The target was a four-helix bundle protein from Bacillaceae. Its site comprised the end of the last helix, the chain terminus and neighbouring helix and loop surfaces.

Target sequence: MSVKEQYDRGMQEVRAFLKTETTWQDLTIEEFSEYSSLFKSLLLLSELVMREGVYPEEYLKEKLQLIYRSIKRLLF

Starting antibody Fv: VH: QVQLVQSGAEVKKPGSSVKVSCKSSGGIFRNLIISWVRQAPGQGLDWMGGIYPGLNVTAYAQKFQGRVTISADIFSNTAYMELNSLTSEDTAVYFCARLVRDGNNRYFDVWGQGTTVTVSS VL: QSALTQPPAVSGTPGQRVTISCSGSDSNIGRYGVNWYQQFPGTAPKLLIYSNNKRPSVVPDRFSGSKSGTSASLAISGLQSEDEAEYYCAARESSEIKHVFGGGTQLTVL

This is the structural model for those sequences.
């Protein structure tokens, strides 16, 4: 699987998790911790796809900002 | 059983900064959500922001955005709140508190003892 | 200016039932519910009621809460002198990432 395909799949999984309103309401801290490893892997893949020029830096920054905003709304 | 113990009282001059610590014991620190709430003398409670150490994710109330920095050290199980450019209006007791979930609700079940910060010339 | 409105003071005599109101909006209490905190002078707040009507096991059952729409009420039955304290309602806010508190209600036991 290419770095691009790994990143795109990781993004899809994180976005699906963050967009499920029912799941957000019922998540425990422990359940959210399971997604922390997925999120950390996505951060590493973001850096790899940026270094390889797969996506523009500003596109990657925008996507990460949206993910962080969604995580903040889930946590707080 | 989680406990939160805060650093001692501080007296500061206007224009300076203060950094208050909140050490946790019990529980798994990276899974805690720690918030900071302040209370000016004779006034109510004012939420400043918080941190989830597991992802190092922070949130700040707009009122404090740009002046407050919240951080955590997972090796010492300690959260920190740093407030810059202090004025006399920042004189308050500063509390840390654990934020927990019940469905879509969030509430503070454990509180630190508070840290008095006095800002005077 | 507080997003949640509480009366500044209420009073009662030992053995009576008193209530403390809290008025919010669709973006806070209406959506997420209400929490209640008790604070004695010189001490940290203590969780009293969460999620409208849920009580931690350490809190006596004479404390109860309710919610109707965007309004909430804390009730204290069998009032005791040690209940003299400041009481805050609080709620999660949906319009921005924050938590809001009422202005506090001082309970005096006569």
């Amino acid at each position: 699987m290419s770095v691009k395909e790994q990143y795109d799949r990781g993004m899809q999984e994180v976005r699906a998790f963050l967009k499920t309103e029912t799941t957000w309401q019922d998540l425990t801290i422990e359940e959210f911790s399971e997604y922390s490893s997925l999120f950390k892997s996505l951060l590493l893949l973001s850096e790899l796809v940026m270094r390889e020029g797969v996506y523009p830096e500003e596109y990657l920054k925008e996507k990460l900002q949206l993910i962080y905003r969604s995580i903040k709304r889930l946590l707080f | 059983q989680v406990q939160l113990v805060q650093s001692g009282a501080e007296v500061k001059k206007p224009g300076s900064s203060v950094k208050v610590s909140c050490k946790s014991s019990g529980g798994i620190f990276r899974n805690l959500i720690i918030s900071w709430v302040r209370q000016a003398p004779g006034q109510g409670l004012d939420w400043m922001g918080g941190i989830y150490p597991g992802l190092n994710v922070t949130a700040y109330a707009q009122k404090f955005q740009g002046r407050v920095t919240i951080s955590a050290d997972i090796f010492s199980n300690t959260a920190y709140m740093e407030l810059n450019s202090l004025t006399s209006e920042d004189t308050a007791v500063y509390f840390c508190a654990r934020l927990v979930r019940d469905g879509n609700n969030r509430y503070f079940d454990v509180w630190g003892q508070g840290t008095t910060v006095t800002v005077s010339s | 200016q507080s997003a949640l409105t509480q009366p500044p003071a209420v009073s009662g005599t030992p053995g009576q039932r008193v209530t403390i109101s809290c008025s919010g909006s669709d973006s806070n209490i209406g959506r997420y519910g209400v929490n209640w905190y008790q604070q004695f002078p010189g001490t940290a707040p203590k969780l009293l009621i969460y999620s409208n009507n849920k009580r931690p096991s350490v809190v006596p059952d004479r404390f109860s809460g309710s919610k109707s729409g965007t309004s909430a009420s804390l009730a204290i039955s069998g009032l005791q002198s040690e209940d003299e304290a400041e009481y805050y309602c609080a709620a999660r806010e949906s319009s921005e990432i924050k938590h809001v508190f009422g202005g506090g209600t001082q309970l005096t036991v006569l």

All structures and binding effects were computed, not measured. Antibody residues and mutations are marked HC (heavy chain) or LC (light chain), numbered sequentially along each chain; unmarked residues are the target's.

## Mutant 1

HC Gly54 grazed Lys40, HC Asn104 lay against Gln25, and LC Ile97 touched Lys72, Arg73 and Phe76. HC Gly54Leu/Asn104Lys/LC Ile97Pro yielded a looser predicted binder than the start, which remained the running best. The pose shifted and no new side chain found a steady partner, leaving the responsible mutation unclear.

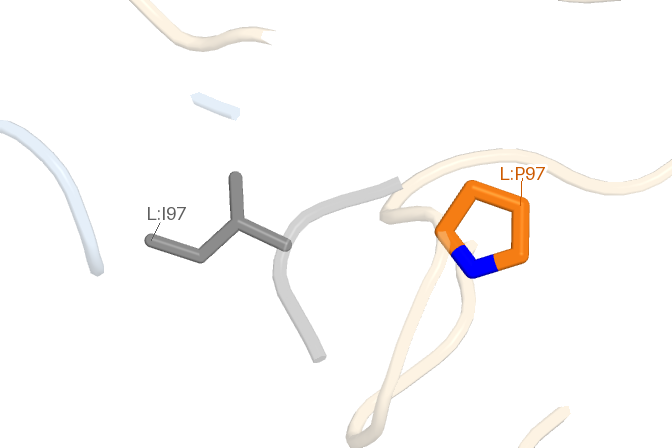
LC Ile97Pro, superposed, with the old side chain gray, the new orange, and no target residue (blue in other close-ups) near enough to draw. Dashes in these pictures mark polar contacts in a single prediction; the text follows the consensus of the predictions, so the two can differ.

## Mutant 2

HC Thr58 hydrogen-bonded to Lys72 through its backbone, while HC Arg101 bonded to the Leu27 and Thr28 backbones. Given HC Thr58Trp/Arg101Tyr, predicted binding dropped. The tryptophan kept the backbone bond, but the tyrosine turned to Ile29 and Leu75, perhaps a poor exchange for arginine's multiple hydrogen bonds.

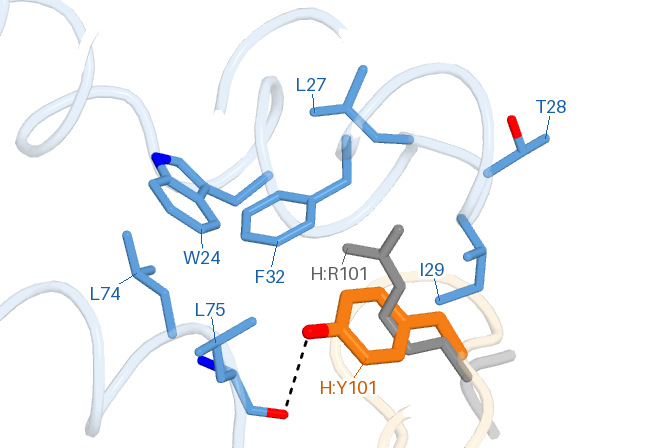
HC Arg101Tyr near Leu27, Thr28, Ile29 and Leu75.

## Mutant 3

HC Tyr52 rested on Phe32 and Leu75, HC Gly103 skimmed Gln25, and HC Arg106 bonded to the Leu74 and Leu75 backbones. Modelled binding strength for HC Tyr52Val/Gly103Thr/Arg106Tyr seemed lower than for the running best. The valine touched Leu75 and Phe76, and the threonine brushed Thr23. The new tyrosine still bonded to backbone, but lacked the positive charge that probably suits a helix end.

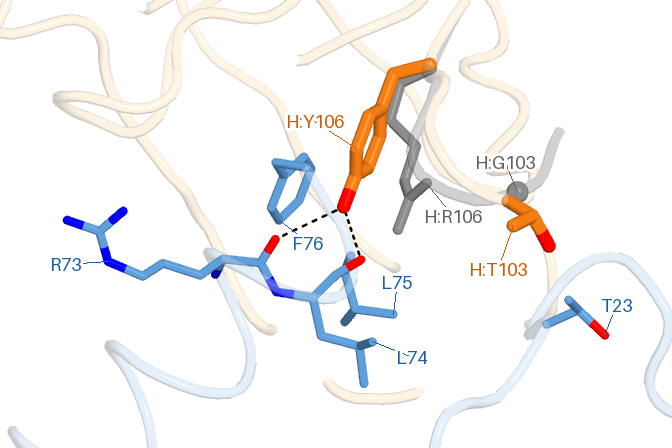
HC Arg106Tyr/Gly103Thr, superposed, near Thr23, Arg73, Leu74 and Phe76.

## Mutant 4

HC Gly54Asn/Gly103Met/Arg106Asn replaced the glycines near Lys40 and Gln25 and the arginine at the helix end. It was predicted to associate less readily than the running best. The new residues reached Glu13, Thr23 and the Phe76 backbone, respectively, in a shifted pose. These gains may not have offset losing the arginine.

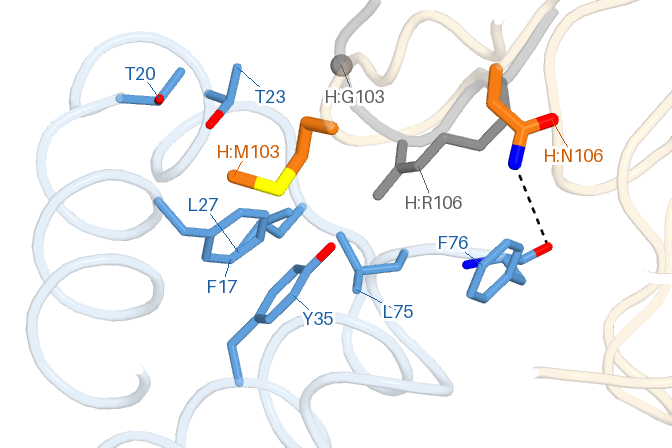
HC Arg106Asn/Gly103Met, superposed, near Thr23, Leu75 and Phe76.

## Mutant 5

HC Val57 sat in a patch formed by Tyr68, Ile71, Lys72 and Leu75, while HC Tyr52 covered Phe32 and Leu75, and LC Ile97 lay by Phe76. HC Tyr52Asn/Val57Thr/LC Ile97Phe yielded a far looser predicted binder. No reliable complex emerged, possibly because two polar side chains now faced nonpolar surface.

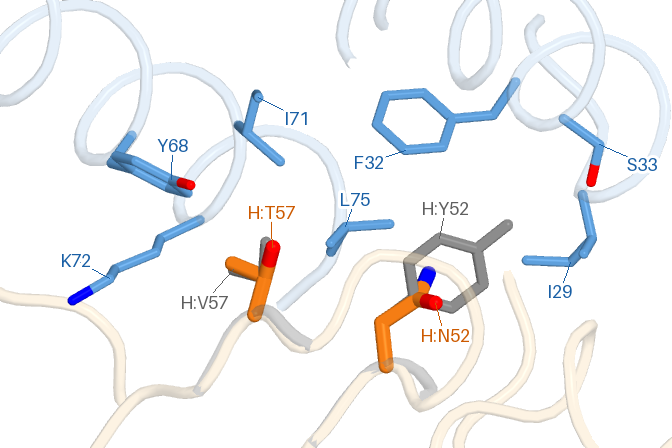
HC Val57Thr/Tyr52Asn, superposed, near Phe32, Tyr68, Ile71 and Leu75.

## Mutant 6

HC Leu55 touched Ser36 and Phe39, and HC Val57 occupied the Tyr68 patch. With HC Leu55Phe/Val57His, computed binding fell. The phenylalanine lost Phe39 and the histidine lost Lys72, suggesting that flat rings fitted less well than branched aliphatic groups.

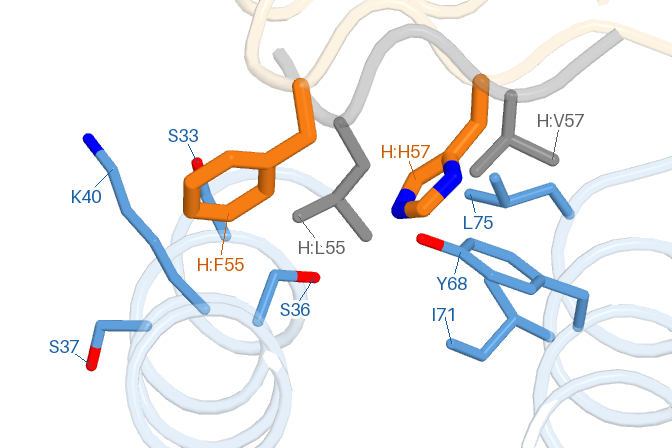
HC Val57His/Leu55Phe near Ser36, Tyr68, Ile71 and Leu75.

## Mutant 7

HC Gly50 only just reached Phe76, close to the patch under HC Val57. Predicted binding strength for HC Gly50Phe/Val57Gln was far below that of the running best. The complex could not be placed with confidence. Crowding of Phe76 and an amide on nonpolar surface were both plausible causes.

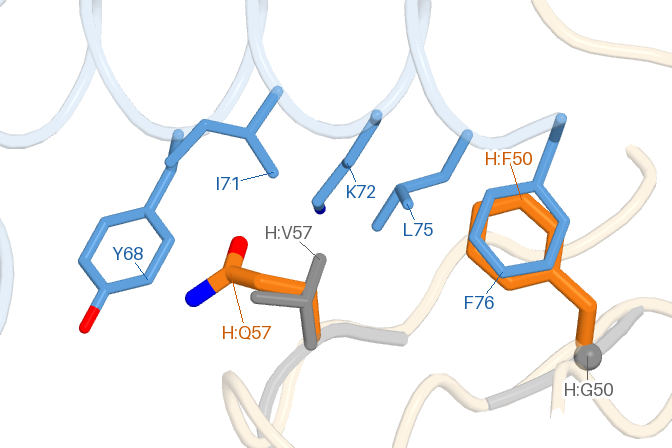
HC Val57Gln/Gly50Phe, superposed, near Tyr68, Ile71, Leu75 and Phe76.

## Mutant 8

HC Val57Ile/Gly103Arg altered the residue on the Tyr68 patch and the glycine skimming Gln25. It was predicted to associate more readily and became the running best. The isoleucine kept valine's partners, while the arginine formed a salt bridge and backbone bond with Asp26 and lay along Thr23 and Thr28. The pose shifted, pairing HC Arg30 with Glu13 and moving HC Tyr52 from Phe32 to Phe17. Fuller packing and charge pairing may both have helped.

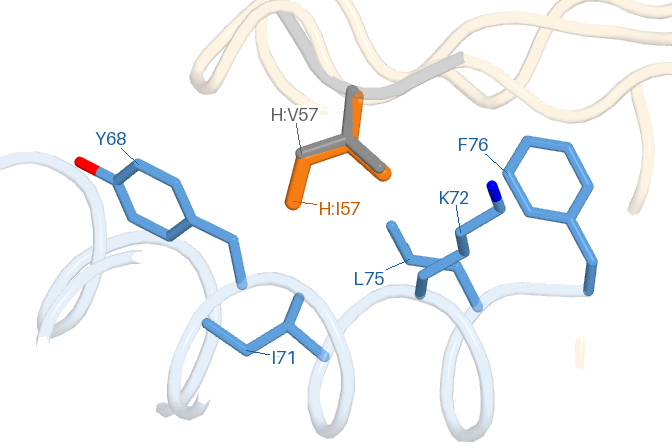
HC Val57Ile, superposed, among Tyr68, Ile71, Lys72 and Leu75.

## Mutant 9

HC Gly50 bordered Phe76, and HC Asn104 now rested on Thr28. HC Gly50Trp/Asn104Gln yielded a much looser predicted binder than the running best. The tryptophan met Phe76 and the glutamine met Glu31, but HC Arg101 lost Phe17 and Thr20. The added bulk may have displaced the HC CDR3 loop.

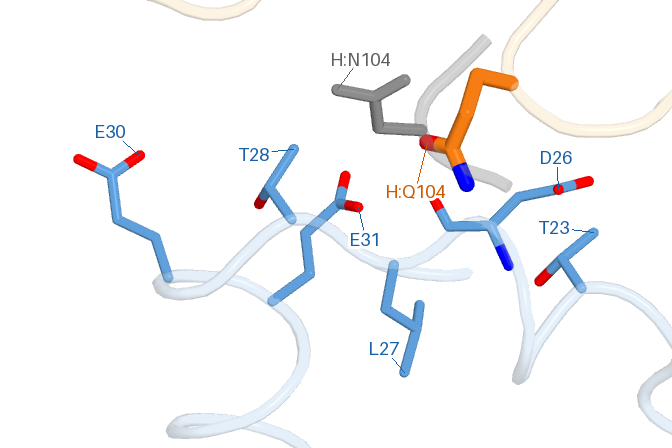
HC Asn104Gln near Thr28, Glu30 and Glu31.

## Mutant 10

HC Asn31 touched Thr20, HC Asp102 had no steady partner, and HC Asn104 touched Thr28. Given HC Asn31Leu/Asp102Thr/Asn104Gly, predicted binding rose, and all three mutations were carried forward. The leucine settled on Ala16, the threonine grazed Glu31, and the glycine backbone hydrogen-bonded to Glu31. Removing a negative charge and a side chain plausibly eased the approach to this acidic surface.

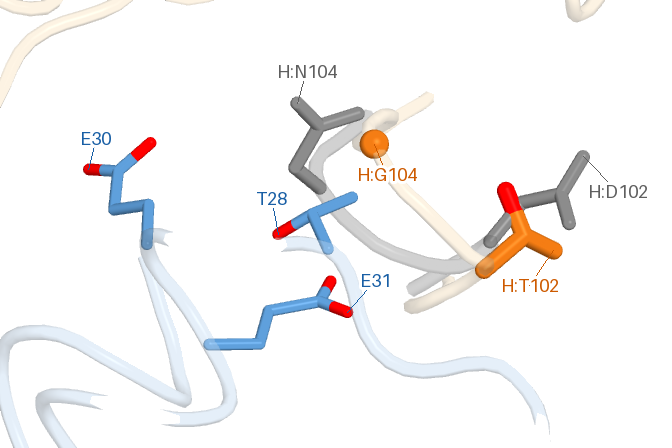
HC Asn104Gly/Asp102Thr near Thr28, Glu30 and Glu31.

## Mutant 11

HC Leu32 made no lasting contact, LC Ile97 touched Lys72, Arg73 and Phe76, and LC His99 bonded to the Phe76 backbone. Modelled binding strength for HC Leu32Gln/LC Ile97Ala/His99Gln seemed higher, making it the running best. LC Gln99 kept the bond, the other two residues had no steady partners, and LC Arg31 gained a salt bridge to Glu30. The benefit may have been indirect, and the isoleucine's packing appeared dispensable.

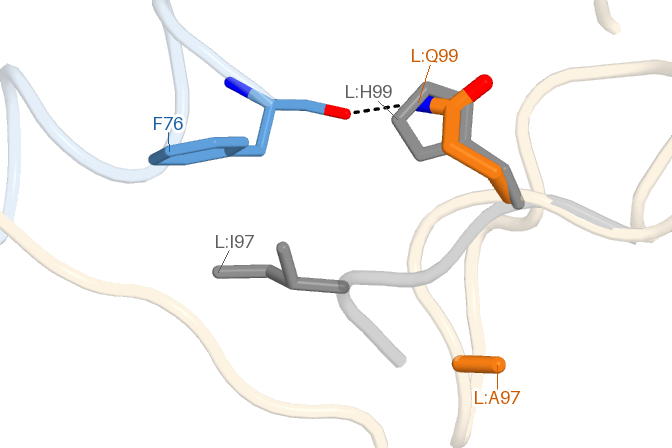
LC Ile97Ala/His99Gln, superposed, near Phe76.

## Mutant 12

HC Arg30 paired with Glu13, HC Leu55 nestled among Glu13, Val14, Tyr68 and Ile71, and HC Leu99 touched Phe76. HC Arg30Phe/Leu55Gln/Leu99Phe was predicted to associate far less readily than the running best. No dependable pose was found. Losing a charge pair, burying a polar group and crowding Phe76 could each have contributed.

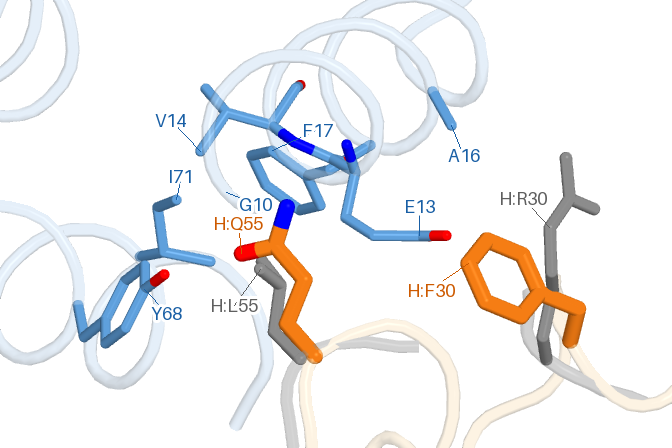
HC Leu55Gln/Arg30Phe, superposed, near Glu13, Val14, Tyr68 and Ile71.

## Mutant 13

HC Ser35 skirted Phe76, HC Tyr52 covered Phe17 and Leu75, and HC Gly104 bonded to Glu31. HC Ser35Asp/Tyr52Phe/Gly104Asn yielded a much looser predicted binder. The phenylalanine kept tyrosine's partners, but the Glu31 bond disappeared, as did the bond from LC Gln99 to Phe76. An aspartate beside that nonpolar, terminal residue was probably also unfavorable.

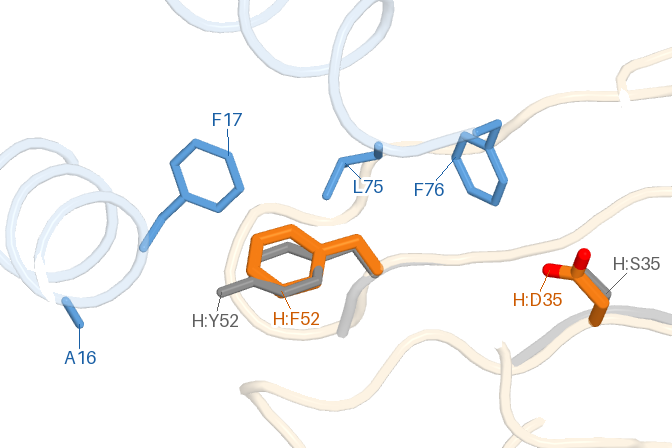
HC Tyr52Phe/Ser35Asp near Phe17, Leu75 and Phe76.

## Mutant 14

HC Arg101 now paired with Glu21, bonded to Thr20, Tyr35 and the Leu74 backbone, and lay against Phe17 and Leu75. HC Gly104 held Glu31, and HC Arg106 capped the helix end. With HC Arg101Tyr/Gly104Ser/Arg106Trp, predicted binding dropped sharply. No credible complex formed, likely in part because aromatic rings could not reproduce the arginines' polar network.

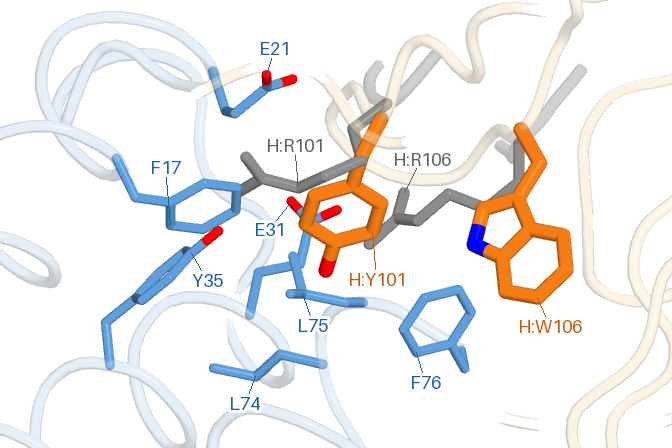
HC Arg101Tyr/Arg106Trp, superposed, near Glu21, Tyr35, Leu74 and Leu75.

## Mutant 15

HC Ile57 filled the Tyr68 patch, LC Lys98 lay against Phe76, and LC Gln99 bonded to that residue's backbone. Computed binding strength for HC Ile57Val/LC Lys98Thr/Gln99His seemed far lower than for the running best. The histidine kept the bond, but the valine lost Tyr68 and Ile71 and the threonine lost Phe76. The shorter side chains apparently reached too little surface.

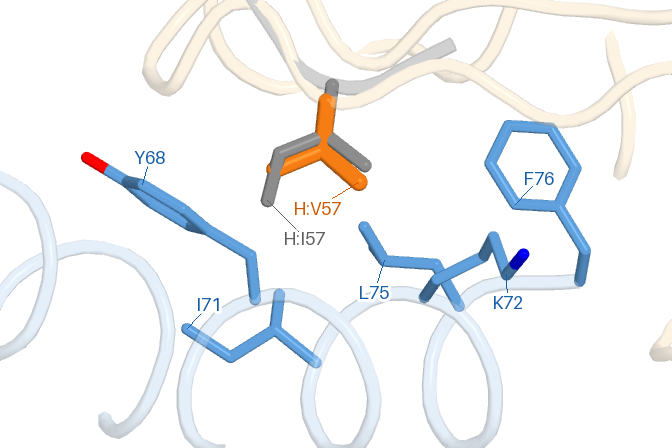
HC Ile57Val near Tyr68, Ile71, Lys72 and Leu75.

## Mutant 16

HC Ser35 skirted Phe76, HC Leu55 sat between Val14 and Tyr68, and LC Arg92 bonded to the Arg73 and Phe76 backbones. HC Ser35Leu/Leu55Ile/LC Arg92Ile was predicted to associate much less readily. HC Leu35 touched Phe76, but HC Ile55 reached only Phe17, LC Ile92 lost contact, and the Glu13 salt bridge broke. Altered branching and lost hydrogen bonds probably outweighed the new packing.

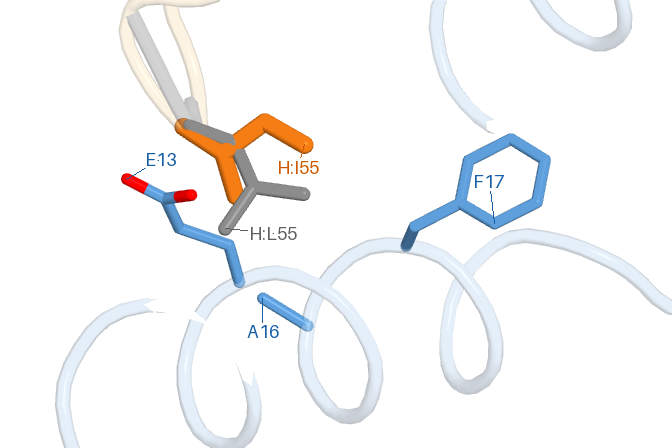
HC Leu55Ile, superposed, near Glu13, Ala16 and Phe17.

## Mutant 17

HC Tyr52 covered Phe17 and Leu75, and LC Arg31 paired with Glu30. HC Tyr52Phe/LC Arg31Ser yielded a far looser predicted binder than the running best. The ring kept its partners, whereas the serine found none. The lost salt bridge was a likely cause, although the missing hydroxyl, shared with mutant 13, could also have mattered.

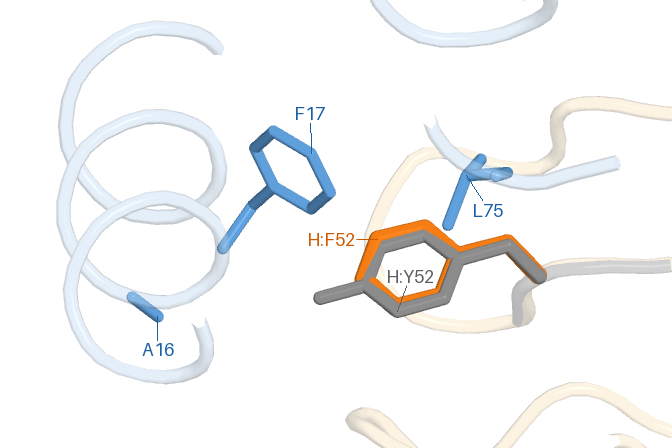
HC Tyr52Phe near Ala16, Phe17 and Leu75.

## Overall best design

Mutant 11 was the overall best, with a confidently modelled interface and far stronger predicted binding than the start. It carried HC Asn31Leu/Leu32Gln/Val57Ile/Asp102Thr/Gly103Arg/Asn104Gly and LC Ile97Ala/His99Gln.

Final sequence: VH: QVQLVQSGAEVKKPGSSVKVSCKSSGGIFRLQIISWVRQAPGQGLDWMGGIYPGLNITAYAQKFQGRVTISADIFSNTAYMELNSLTSEDTAVYFCARLVRTRGNRYFDVWGQGTTVTVSS VL: QSALTQPPAVSGTPGQRVTISCSGSDSNIGRYGVNWYQQFPGTAPKLLIYSNNKRPSVVPDRFSGSKSGTSASLAISGLQSEDEAEYYCAARESSEAKQVFGGGTQLTVL

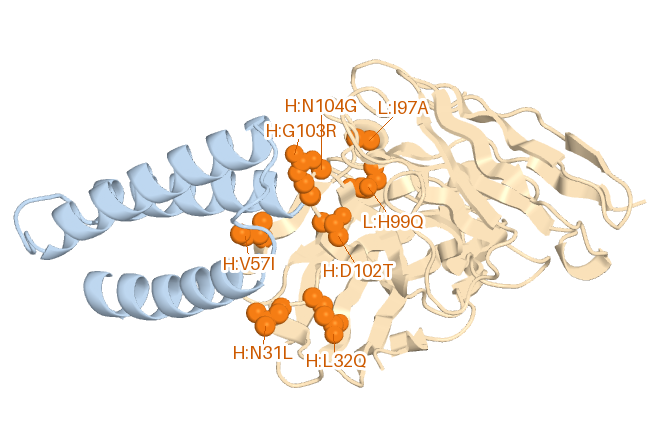
The final complex, with the target pale blue, the antibody pale orange and side chains differing from the start as orange spheres.

Because mutations always came in groups, preferences at single positions remained inferences. The predictions favored a nonpolar core, with HC Leu55 and HC Ile57 against Tyr68 and Ile71, and HC Tyr52 across Phe17 and Leu75. HC Ile33 and HC Leu99 lay against Phe76, whose backbone took hydrogen bonds from LC Arg92 and LC Gln99.

Around this core, the predictions favored arginines. HC Arg30, HC Arg101, HC Arg103 and LC Arg31 met Glu13, Glu21, Asp26 and Glu30, respectively, while HC Arg106 capped the helix end. Beside Glu31, they favored neutral HC Thr102 and the unobstructed backbone of HC Gly104. They disfavored mutants that replaced contacting arginines, put polar or ring side chains at HC 55 or 57, or added bulk or negative charge at HC 35 or bulk at HC 50, next to Phe76.